A leucine on a strand of the C1q domain of mouse Multimerin-2 offers an antibody a hydrophobic knob amid largely polar neighbours. The binder here is an antibody Fv that closes around it. All structures and outcomes come from computation, and none has been measured.

Target sequence: ETGSPVAFYAGSSEGATALQMVKFNTTSINVGSSYFPEHGYFRAPKRGVYLFAVSITFGPGPGMGQLVFEGHHRVPVYSTEQRGGSTATTFAMVELQKGERAWFELIQGSATKGSQPGTAFGGFLMFKT

Starting Fv: VH: QVQLQESGPGLVKPSETLSLTCTVSGFSDDPYFYHWVRQAPGKGLEWLGVISTYDFTVYNTPFTSRLTISVDTSKNQFSLKLSSVTAADTAVYYCARRDNGYFEHWGQGTLVTVSS VL: EIVLTQSPDFQSVTPKEKVTITCRASQSVYKALHWYQQKPDQSPKLLIKHASKLLSGIPSRFSGSGSGTDFTLTINSLEAEDAATYYCQQVYSSQWTFGQGTKLEIK

Predicted structure:
Amino acid sequence: ETGSPVAFYAGSSEGATALQMVKFNTTSINVGSSYFPEHGYFRAPKRGVYLFAVSITFGPGPGMGQLVFEGHHRVPVYSTEQRGGSTATTFAMVELQKGERAWFELIQGSATKGSQPGTAFGGFLMFKT
Amino acid sequence: QVQLQESGPGLVKPSETLSLTCTVSGFSDDPYFYHWVRQAPGKGLEWLGVISTYDFTVYNTPFTSRLTISVDTSKNQFSLKLSSVTAADTAVYYCARRDNGYFEHWGQGTLVTVSS
Amino acid sequence: EIVLTQSPDFQSVTPKEKVTITCRASQSVYKALHWYQQKPDQSPKLLIKHASKLLSGIPSRFSGSGSGTDFTLTINSLEAEDAATYYCQQVYSSQWTFGQGTKLEIK
């Protein structure tokens, strides 16, 4: 099947603190224009199976965040590192309907601003369904 | 542009449930976090809890047995219920929205007095 | 629970003075600390996020510094309108806490 590609990758210019959506606003890839840096979320332009990944550089101490998908899934990312912080990564494959969104929330700890490999959020359409 | 406004009874009897509503004008379906904070007369600010998209909630630990925060998106409202109140719950209650770390909106506050 | 202790509790100040308020956390909150201003009969207003980032629209005479457990809010060249109570808030844990407040009054 031939279709327009959909992919995004964005970092965070400010990082984040507990109890907020993390706004990944420094977009380096936004093919298909489906990631919205002013809002901090991805919106699926097509029904399909997507892969999403988030990499969070947590500050020192315990950290917890979660990927959120419309369709009511939450996929956690944890860090228990006590010194110097750590980078934790999780991914998810999800089927999204057209118009359904994906974003990341920080619940506990801090996330440092993105640099390579830093704090970043990305994803792509694997295939339409 | 976004405005938050608390509403509810200003007087609540001991042992009853305090119930407040925060109405959000300029509502957006963006996944914001909505908070309740209170301030007893002459005292400091006390965070009560938060609600976000799809009823994800976190409550301040001492309140977990008495506090319920909920949202009604059809009315652009979120609410607070605090059960079994005592005089210690007399306070100005504020609702607030955090714009993902860039800006923050607070209601003007409403005084709730717990008294016989 | 992360306890924030502010100093001083109260300060009487003269216009044009430099004013320093401190906030000490019972454990490290790294840079996840905010500063609020609250004028009488008003809701709190966020001044500084992440220890040192001044919000848009806040006068440049306000600044913040610190990390870990020790934080400072500075008002350079105080103005009469700055008479208010100031609170620090940690936003590191999912259990947010505020300092007890620092009240500034004009002499």
């Amino acid at each position: 099947e031939t279709g327009s590609p959909v992919a995004f990758y964005a970092g965070s210019s400010e990082g984040a603190t507990a109890l907020q959506m993390v706004k990944f606003n420094t977009t380096s890839i936004n093919v298909g224009s489906s990631y919205f840096p002013e809002h901090g979320y991805f919106r699926a332009p097509k029904r399909g199976v997507y892969l999403f990944a988030v990499s969070i550089t947590f500050g020192p101490g315990p950290g917890m965040g979660q990927l959120v998908f419309e369709g009511h899934h939450r996929v956690p990312v944890y860090s228990t590192e006590q010194r110097g912080g750590s980078t934790a990564t999780t991914f998810a494959m999800v089927e999204l309907q057209k118009g359904e969104r994906a974003w990341f929330e920080l619940i506990q700890g801090s996330a440092t601003k993105g640099s390579q490999p830093g704090t970043a959020f990305g994803g792509f359409l694997m295939f339409k369904t | 542009q976004v405005q938050l406004q608390e509403s509810g009874p200003g007087l609540v009897k001991p042992s009853e449930t305090l119930s407040l509503t925060c109405t959000v004008s300029g509502f957006s379906d963006d996944p914001y976090f909505y908070h309740w904070v209170r301030q007893a007369p002459g005292k400091g600010l006390e965070w009560l809890g938060v609600i976000s998209t799809y009823d994800f909630t976190v409550y301040n630990t001492p309140f977990t047995s008495r506090l319920t925060i909920s949202v009604d998106t059809s009315k652009n409202q979120f609410s607070l219920k605090l059960s079994s109140v005592t005089a210690a719950d007399t306070a100005v209650y504020y609702c607030a929205r955090r714009d993902n770390g860039y800006f923050e909106h607070w209601g003007q506050g409403t005084l709730v007095t717990v008294s016989s | 629970e992360i306890v924030l202790t502010q100093s001083p509790d109260f300060q009487s100040v003269t216009p044009k003075e430099k004013v320093t308020i401190t906030c000490r956390a019972s454990q490290s909150v790294y840079k996840a600390l905010h500063w609020y201003q609250q004028k009488p009969d008003q809701s709190p207003k966020l001044l500084i996020k992440h220890a040192s980032k001044l919000l848009s629209g806040i006068p440049s005479r306000f600044s913040g510094s610190g990390s870990g457990t020790d934080f400072t809010l500075t008002i350079n060249s105080l103005e009469a309108e700055d008479a208010a109570t100031y609170y620090c808030q940690q936003v590191y844990s999912s259990q947010w806490t505020f300092g007890q407040g620092t009240k500034l009054e004009i002499k």

Numbering runs sequentially along each chain and follows no antibody convention. The leucine is target L19, enclosed by heavy-chain F33, H35, W47 and V50 and light-chain W96. On one side, the heavy-chain loops reach target H39, R74, R101 and W103. On the other, the light-chain loops meet target T17, A18, P60 and the stretch from I107 to S110. Each step mutates the baseline, meaning the best design so far, and is judged against it.

The binder with light-chain Y92N is predicted to outbind the starting design. In CDR-L3, the tyrosine hydrogen-bonds to the backbone of target P60 and P62. Asparagine gives up those bonds, keeps the backbone pairing with target G109 and forms a hydrogen bond to S110. A compact side chain may suit this target loop better than a bulky ring. Y92N enters the baseline.

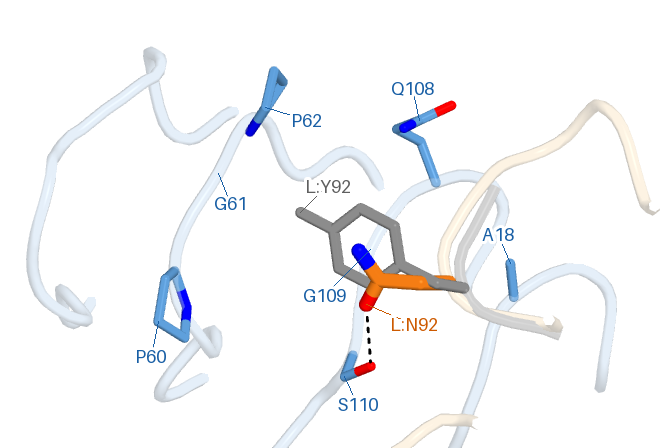
Light-chain Y92N, with the old side chain in gray, the new one in orange, and target residues including P60, G109 and S110 in blue. Dashes in these pictures mark polar contacts in a single prediction; the discussion ignores those that don't recur across predictions.

Assuming the binder acquires heavy-chain D30S/F33I/N100M, the complex is expected to be far less stable. In the baseline, D30 hydrogen-bonds to target H39, N100 bonds to target Q20, and the F33 ring lies against target L19, Q20, E105 and I107. The variant cannot be placed reliably on the target. Loss of the central ring is a plausible cause, but it cannot be separated from the other mutations.

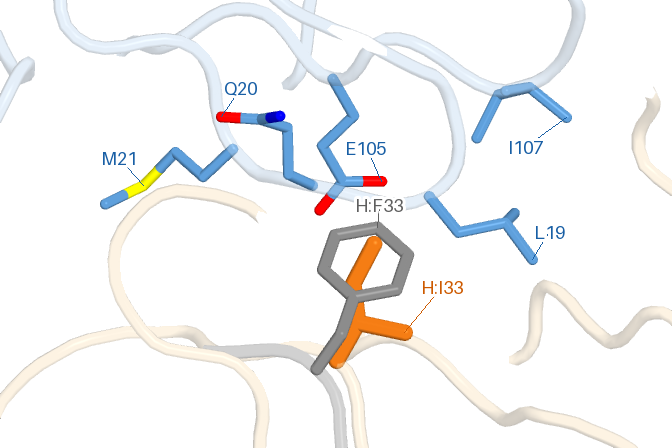
Heavy-chain F33I beside target L19, Q20, E105 and I107.

The next step is heavy-chain S52A/Y54S, and the predicted hold is neither tighter nor looser. Position 52 of CDR-H2 only grazes the target either way. At 54, serine exchanges the tyrosine's contacts with target E70 and H72 for hydrogen bonds to R74 and E105, while heavy-chain T53 lets go of target R74 and W103. Gains and losses appear to cancel, and the baseline stands.

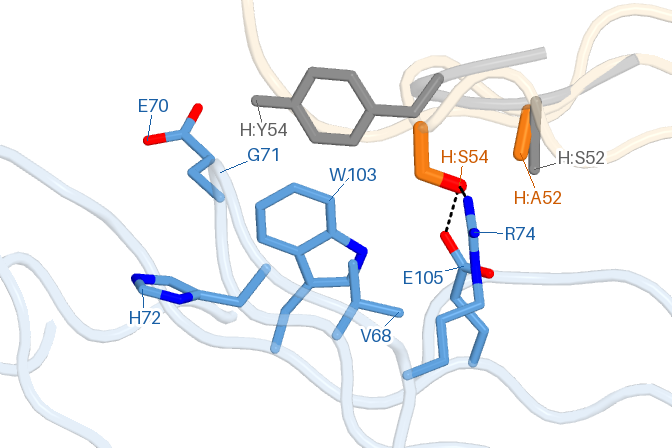
Heavy-chain S52A/Y54S near target E70, H72, R74 and E105.

With heavy-chain T53L and light-chain A32Y/H50Y, the binder matches the baseline in predicted affinity. Leucine reproduces the threonine's contacts with target R74 and W103. Both tyrosines rest against target T17, and Y32 also bonds to target S110. However, CDR-L3 loses its backbone bonds to target A18 and G109, which may offset the added packing. These mutations are not kept.

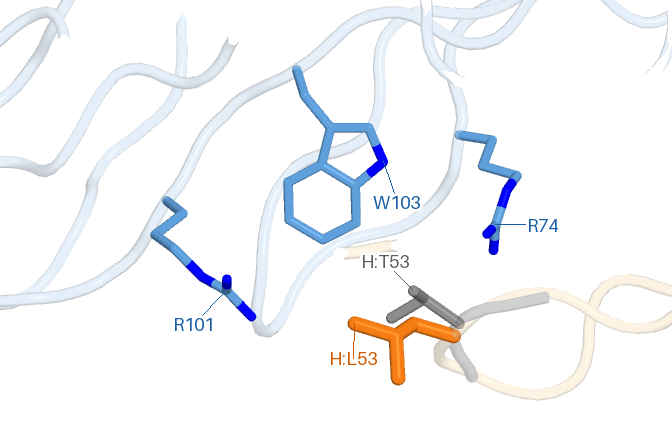
Heavy-chain T53L with target R74, R101 and W103.

If the binder takes on heavy-chain V50Y/T53D/N100Q, the modelled complex is far less stable. Beforehand, V50 touches target L19, T53 leans on target W103, and N100 meets target Q20 and K23. No dependable arrangement emerges afterwards. Tyrosine could crowd the leucine, and aspartate could be costly to bury beside tryptophan, but neither idea is tested alone.

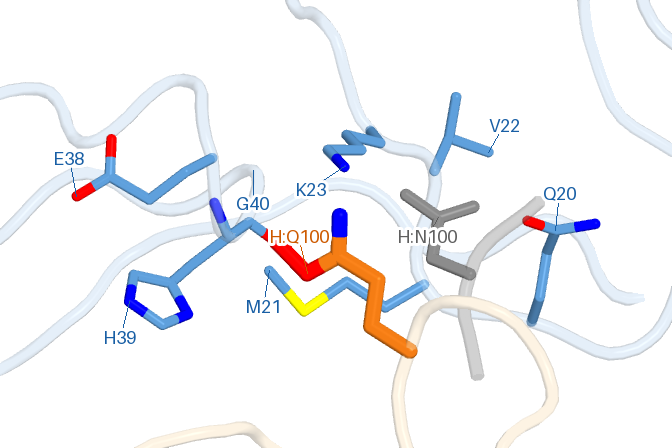
Heavy-chain N100Q near target Q20, M21 and K23.

The change to light-chain A32N/H34S loosens the predicted hold. In CDR-L1, position 32 trades packing against target T17 for a hydrogen bond to S110, and position 34 loses its faint touch on T17. Light-chain V91 also loses its bond to target A18, and heavy-chain W47 parts from target L19. New polar contacts apparently fail to repay the disturbance along this segment.

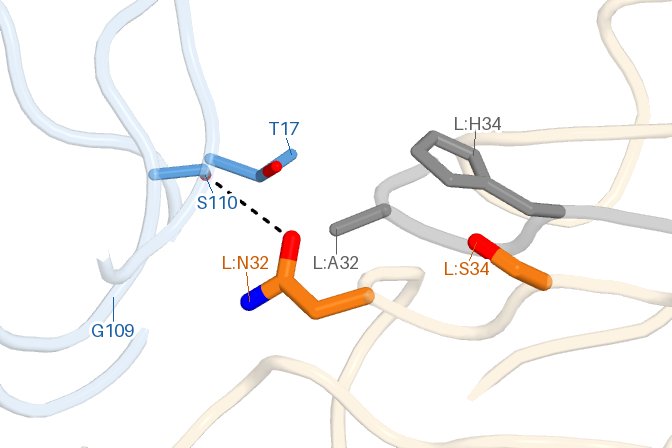
Light-chain A32N/H34S with target T17, G109 and S110.

The binder with heavy-chain F33W/Y54F and light-chain N92Y is predicted to underperform the baseline. W33 keeps the phenylalanine's partners, although heavy-chain H35 loses target L19. F54 lacks the hydroxyl needed to bond with target E70. Position 92 returns to tyrosine, which the first step disfavors, so that reversal probably explains some of the decline.

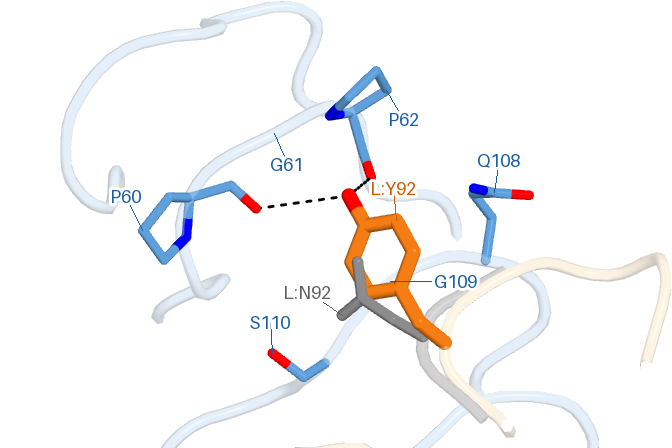
Light-chain N92Y beside target P60, P62, G109 and S110.

Assuming heavy-chain D29F and light-chain V91D are introduced, the complex is computed to be far less stable. D29 forms a salt bridge with target R101, while V91 sits against target T17 and pairs with the A18 backbone. The variant's placement is too uncertain to read contacts from. Burying a carboxylate at 91 could be expensive, though removing the charge at 29 may also contribute.

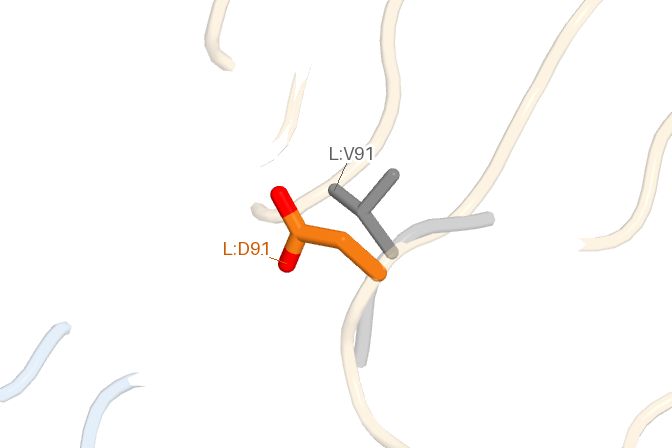
Light-chain V91D, with the old binder laid onto the new pose and no target residue near enough to draw.

With heavy-chain F56T, the predicted hold is neither tighter nor looser. The ring lies against target Q66, R74 and I107, whereas threonine hydrogen-bonds to target R74 and E105. This polar patch seems to accept a small hydroxyl-bearing residue about as readily as an aromatic one. The baseline is unchanged.

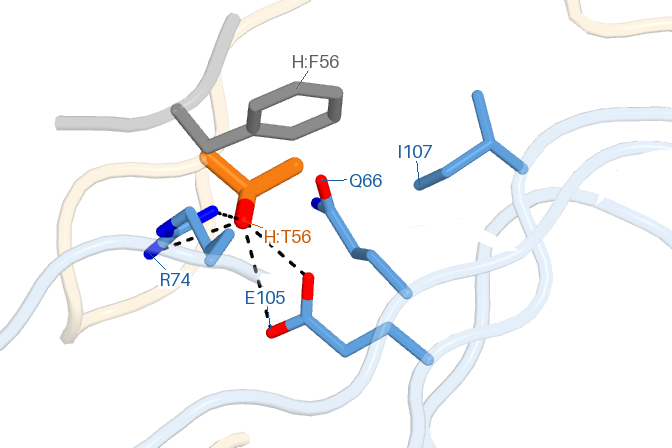
Heavy-chain F56T among target Q66, R74, E105 and I107.

The binder with heavy-chain G101R is expected to match the baseline. The CDR-H3 glycine only brushes target E14 and Q20. Arginine brings a positive charge close to target K23, and heavy-chain Y54 loses its bond to target E70. Both look unfavorable, so the contacts do not explain the even result. The mutation is set aside.

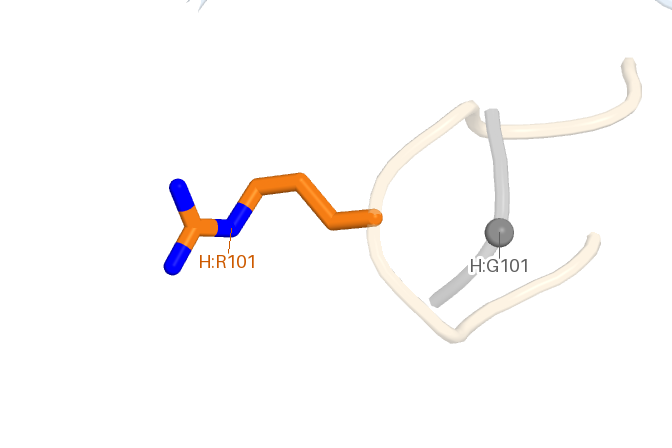
Heavy-chain G101R, with the old binder superimposed on the new pose and no target residue within drawing range.

Should the binder acquire heavy-chain T53E and light-chain Y30S/N92M, the complex is predicted to be less stable. E53 makes no lasting contact where threonine meets target R74 and W103. S30 abandons the surface that tyrosine covers across target G59, P60, S110 and T112. M92 retains target G109 but loses the S110 bond. Reduced packing is a reasonable explanation, with no single mutation identifiable as the cause.

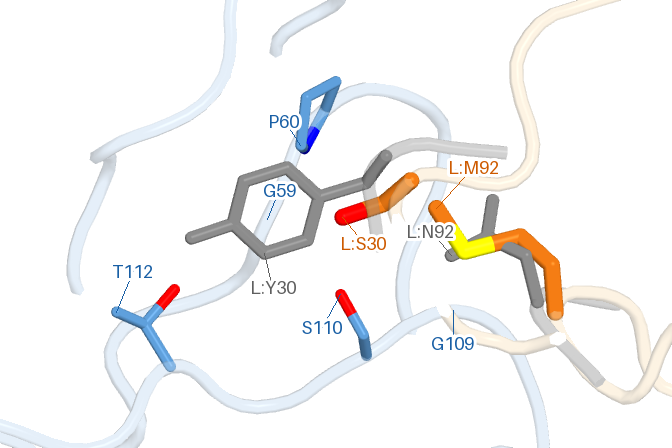
Light-chain Y30S/N92M near target P60, G109, S110 and T112.

The change to heavy-chain Y54S/F56T slightly tightens the predicted hold. Rings that touch target E70, H72, Q66, R74 and I107 give way to small hydroxyl-bearing residues. Both hydrogen-bond to target R74 and E105, with S54 also touching target W103 and T56 bonding to target Q66. Heavy-chain V58 joins the enclosure of target L19. Neither mutation brings a gain in its earlier step, which suggests that CDR-H2 settles better when both rings go. The pair joins light-chain Y92N in the baseline.

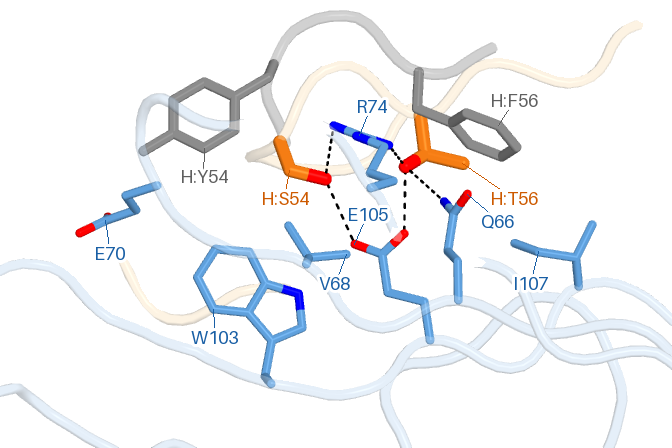
Heavy-chain Y54S/F56T with target Q66, R74, W103 and E105.

The binder with heavy-chain R98T and light-chain W96L matches this new baseline in the prediction. T98 loses the arginine's hydrogen bond to target T17, and L96 loses the tryptophan's contacts with target A18 and L19. A new salt bridge from heavy-chain D99 to target K23 may help compensate. The baseline stays as it is.

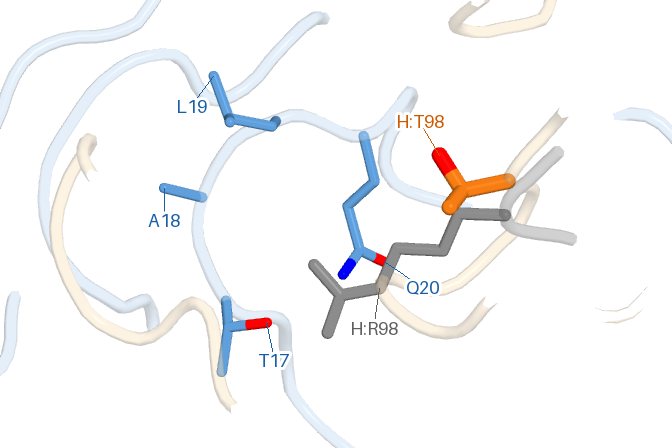
Heavy-chain R98T beside target T17, A18, L19 and Q20.

Assuming the binder acquires heavy-chain D29Y/R98L, the modelled complex is less stable. Y29 keeps the backbone bond to target R101 but offers no complementary charge, and L98 cannot replace the arginine's bond to target T17. Heavy-chain P31 and F33 also lose target Y41 and I107, respectively, hinting that CDR-H1 sits less snugly.

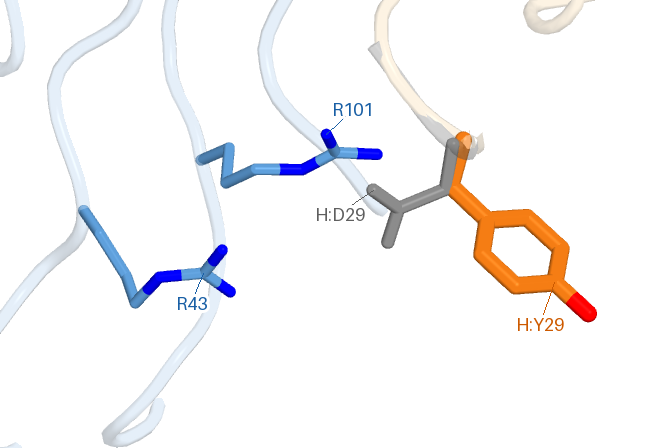
Heavy-chain D29Y near target R43 and R101.

After heavy-chain S52A/E104L and light-chain N92L, the computed hold is about the same. Position 52 still skims target E105, and position 104 has no stable contact before or after. L92 preserves the backbone bond and packing at target G109 while dropping the S110 bond, which therefore seems dispensable in this setting. The variant is not adopted.

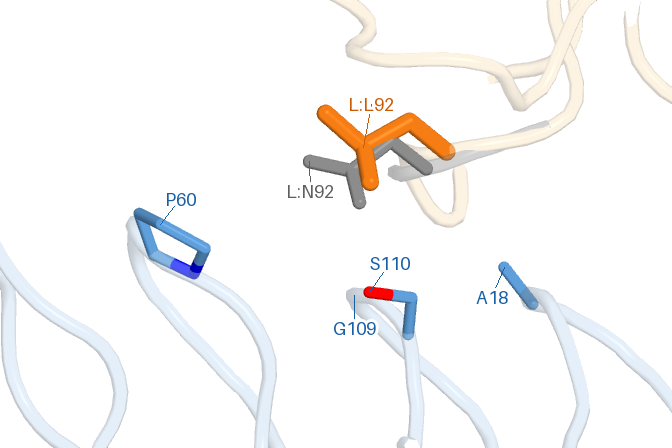
Light-chain N92L with target A18, P60, G109 and S110.

The binder with heavy-chain R98Y and light-chain N92Y falls short of the baseline in predicted affinity. Y98 maintains a bond to target T17 and adds packing against L19 and Q20, but heavy-chain H35 and F33 lose target L19 and I107, respectively. Y92 swaps the bond to target S110 for one to the P60 backbone. The result fits a penalty for tyrosine at 92 and leaves the effect of Y98 unresolved.

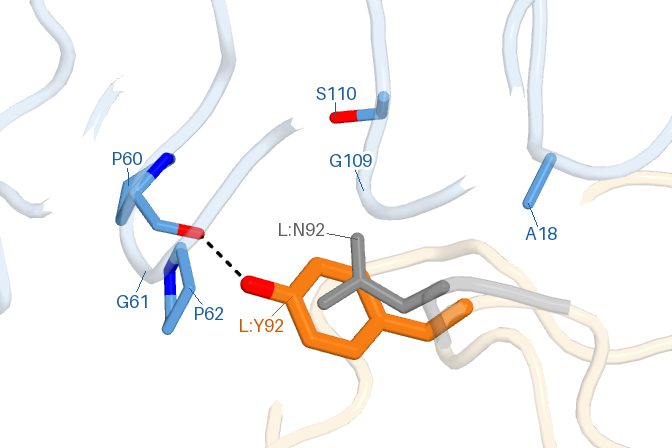
Light-chain N92Y near target P60, G109 and S110.

If the binder carries light-chain N92V, the complex is expected to be less stable. Valine keeps the backbone bond to target G109 but loses both the packing there and the S110 bond. Heavy-chain W47 and V58 also release target L19. Since leucine is tolerated without the S110 bond, shape is the likelier problem: valine is shorter and branches right beside the backbone.

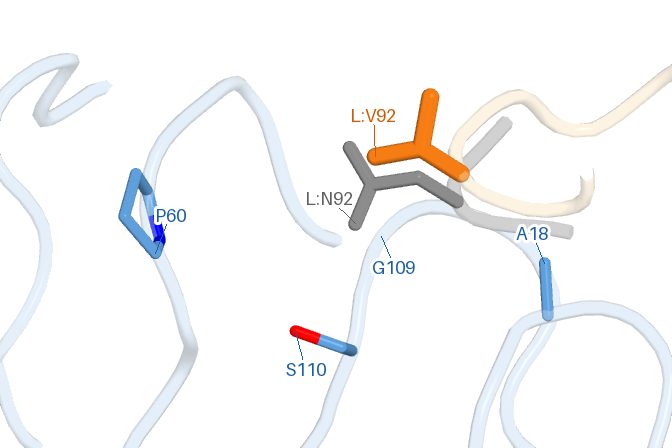
Light-chain N92V with target A18, P60, G109 and S110.

The change to heavy-chain S52A/R98T and light-chain N92L tightens the predicted hold. A52, like serine, only skims target E105. T98 gives up the bond to target T17 and just reaches L19, while L92 keeps target G109 and loses the S110 bond. Heavy-chain S54 gains packing against target V68, but other contacts disappear, so the improvement has no clear structural explanation. Each mutation has appeared in a neutral step, and the credit belongs to the combination, which is carried forward.

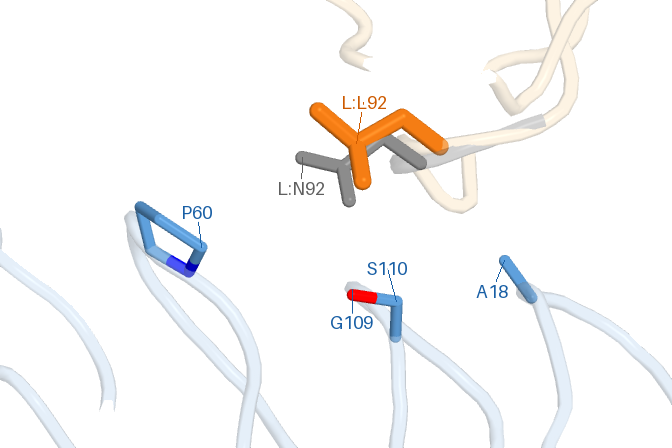
Light-chain N92L beside target P60, G109 and S110.

The best design overall carries heavy-chain S52A/Y54S/F56T/R98T and light-chain Y92L. It is predicted to bind far better than the start, with a confidently modelled interface.

Final Fv: VH: QVQLQESGPGLVKPSETLSLTCTVSGFSDDPYFYHWVRQAPGKGLEWLGVIATSDTTVYNTPFTSRLTISVDTSKNQFSLKLSSVTAADTAVYYCARTDNGYFEHWGQGTLVTVSS VL: EIVLTQSPDFQSVTPKEKVTITCRASQSVYKALHWYQQKPDQSPKLLIKHASKLLSGIPSRFSGSGSGTDFTLTINSLEAEDAATYYCQQVLSSQWTFGQGTKLEIK

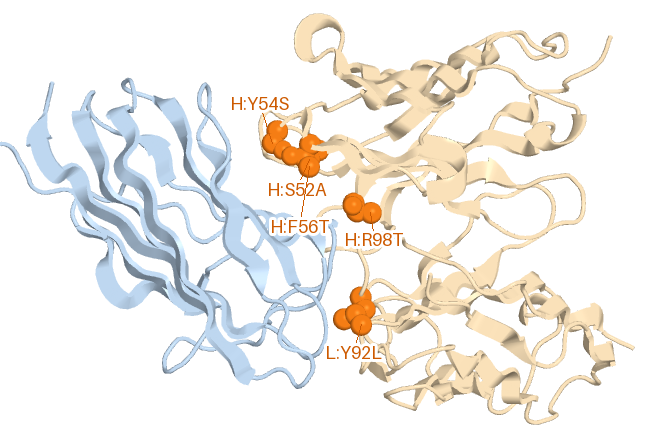
The whole final complex, with the target in pale blue, the binder in pale orange and the side chains that differ from the start as orange spheres.

The predictions favor a hydrophobic enclosure for target L19, built from heavy-chain F33, W47, V50 and V58 and light-chain W96. Beside it, small nonpolar light-chain A32 and V91 cover target T17, and light-chain Y30 lays its ring against target P60. Acidic heavy-chain D29 and D30 face target R101 and H39, with heavy-chain P31 against target M21, Y41 and W103. Support for these positions comes from modelled contacts and grouped mutations, so their individual worth is uncertain.

Toward target Q66, R74 and E105, the predictions slightly prefer small hydroxyl-bearing residues at heavy-chain 54 and 56 together. Light-chain 92 does best with a side chain that fits against target G109: asparagine, or leucine accompanied by heavy-chain A52 and T98. Tyrosine and valine are disfavored there. The combinations most worth avoiding include those that remove the heavy-chain F33 ring, enlarge heavy-chain V50 or put a charge at light-chain V91, all of which alter the nonpolar surface that receives target T17 to L19.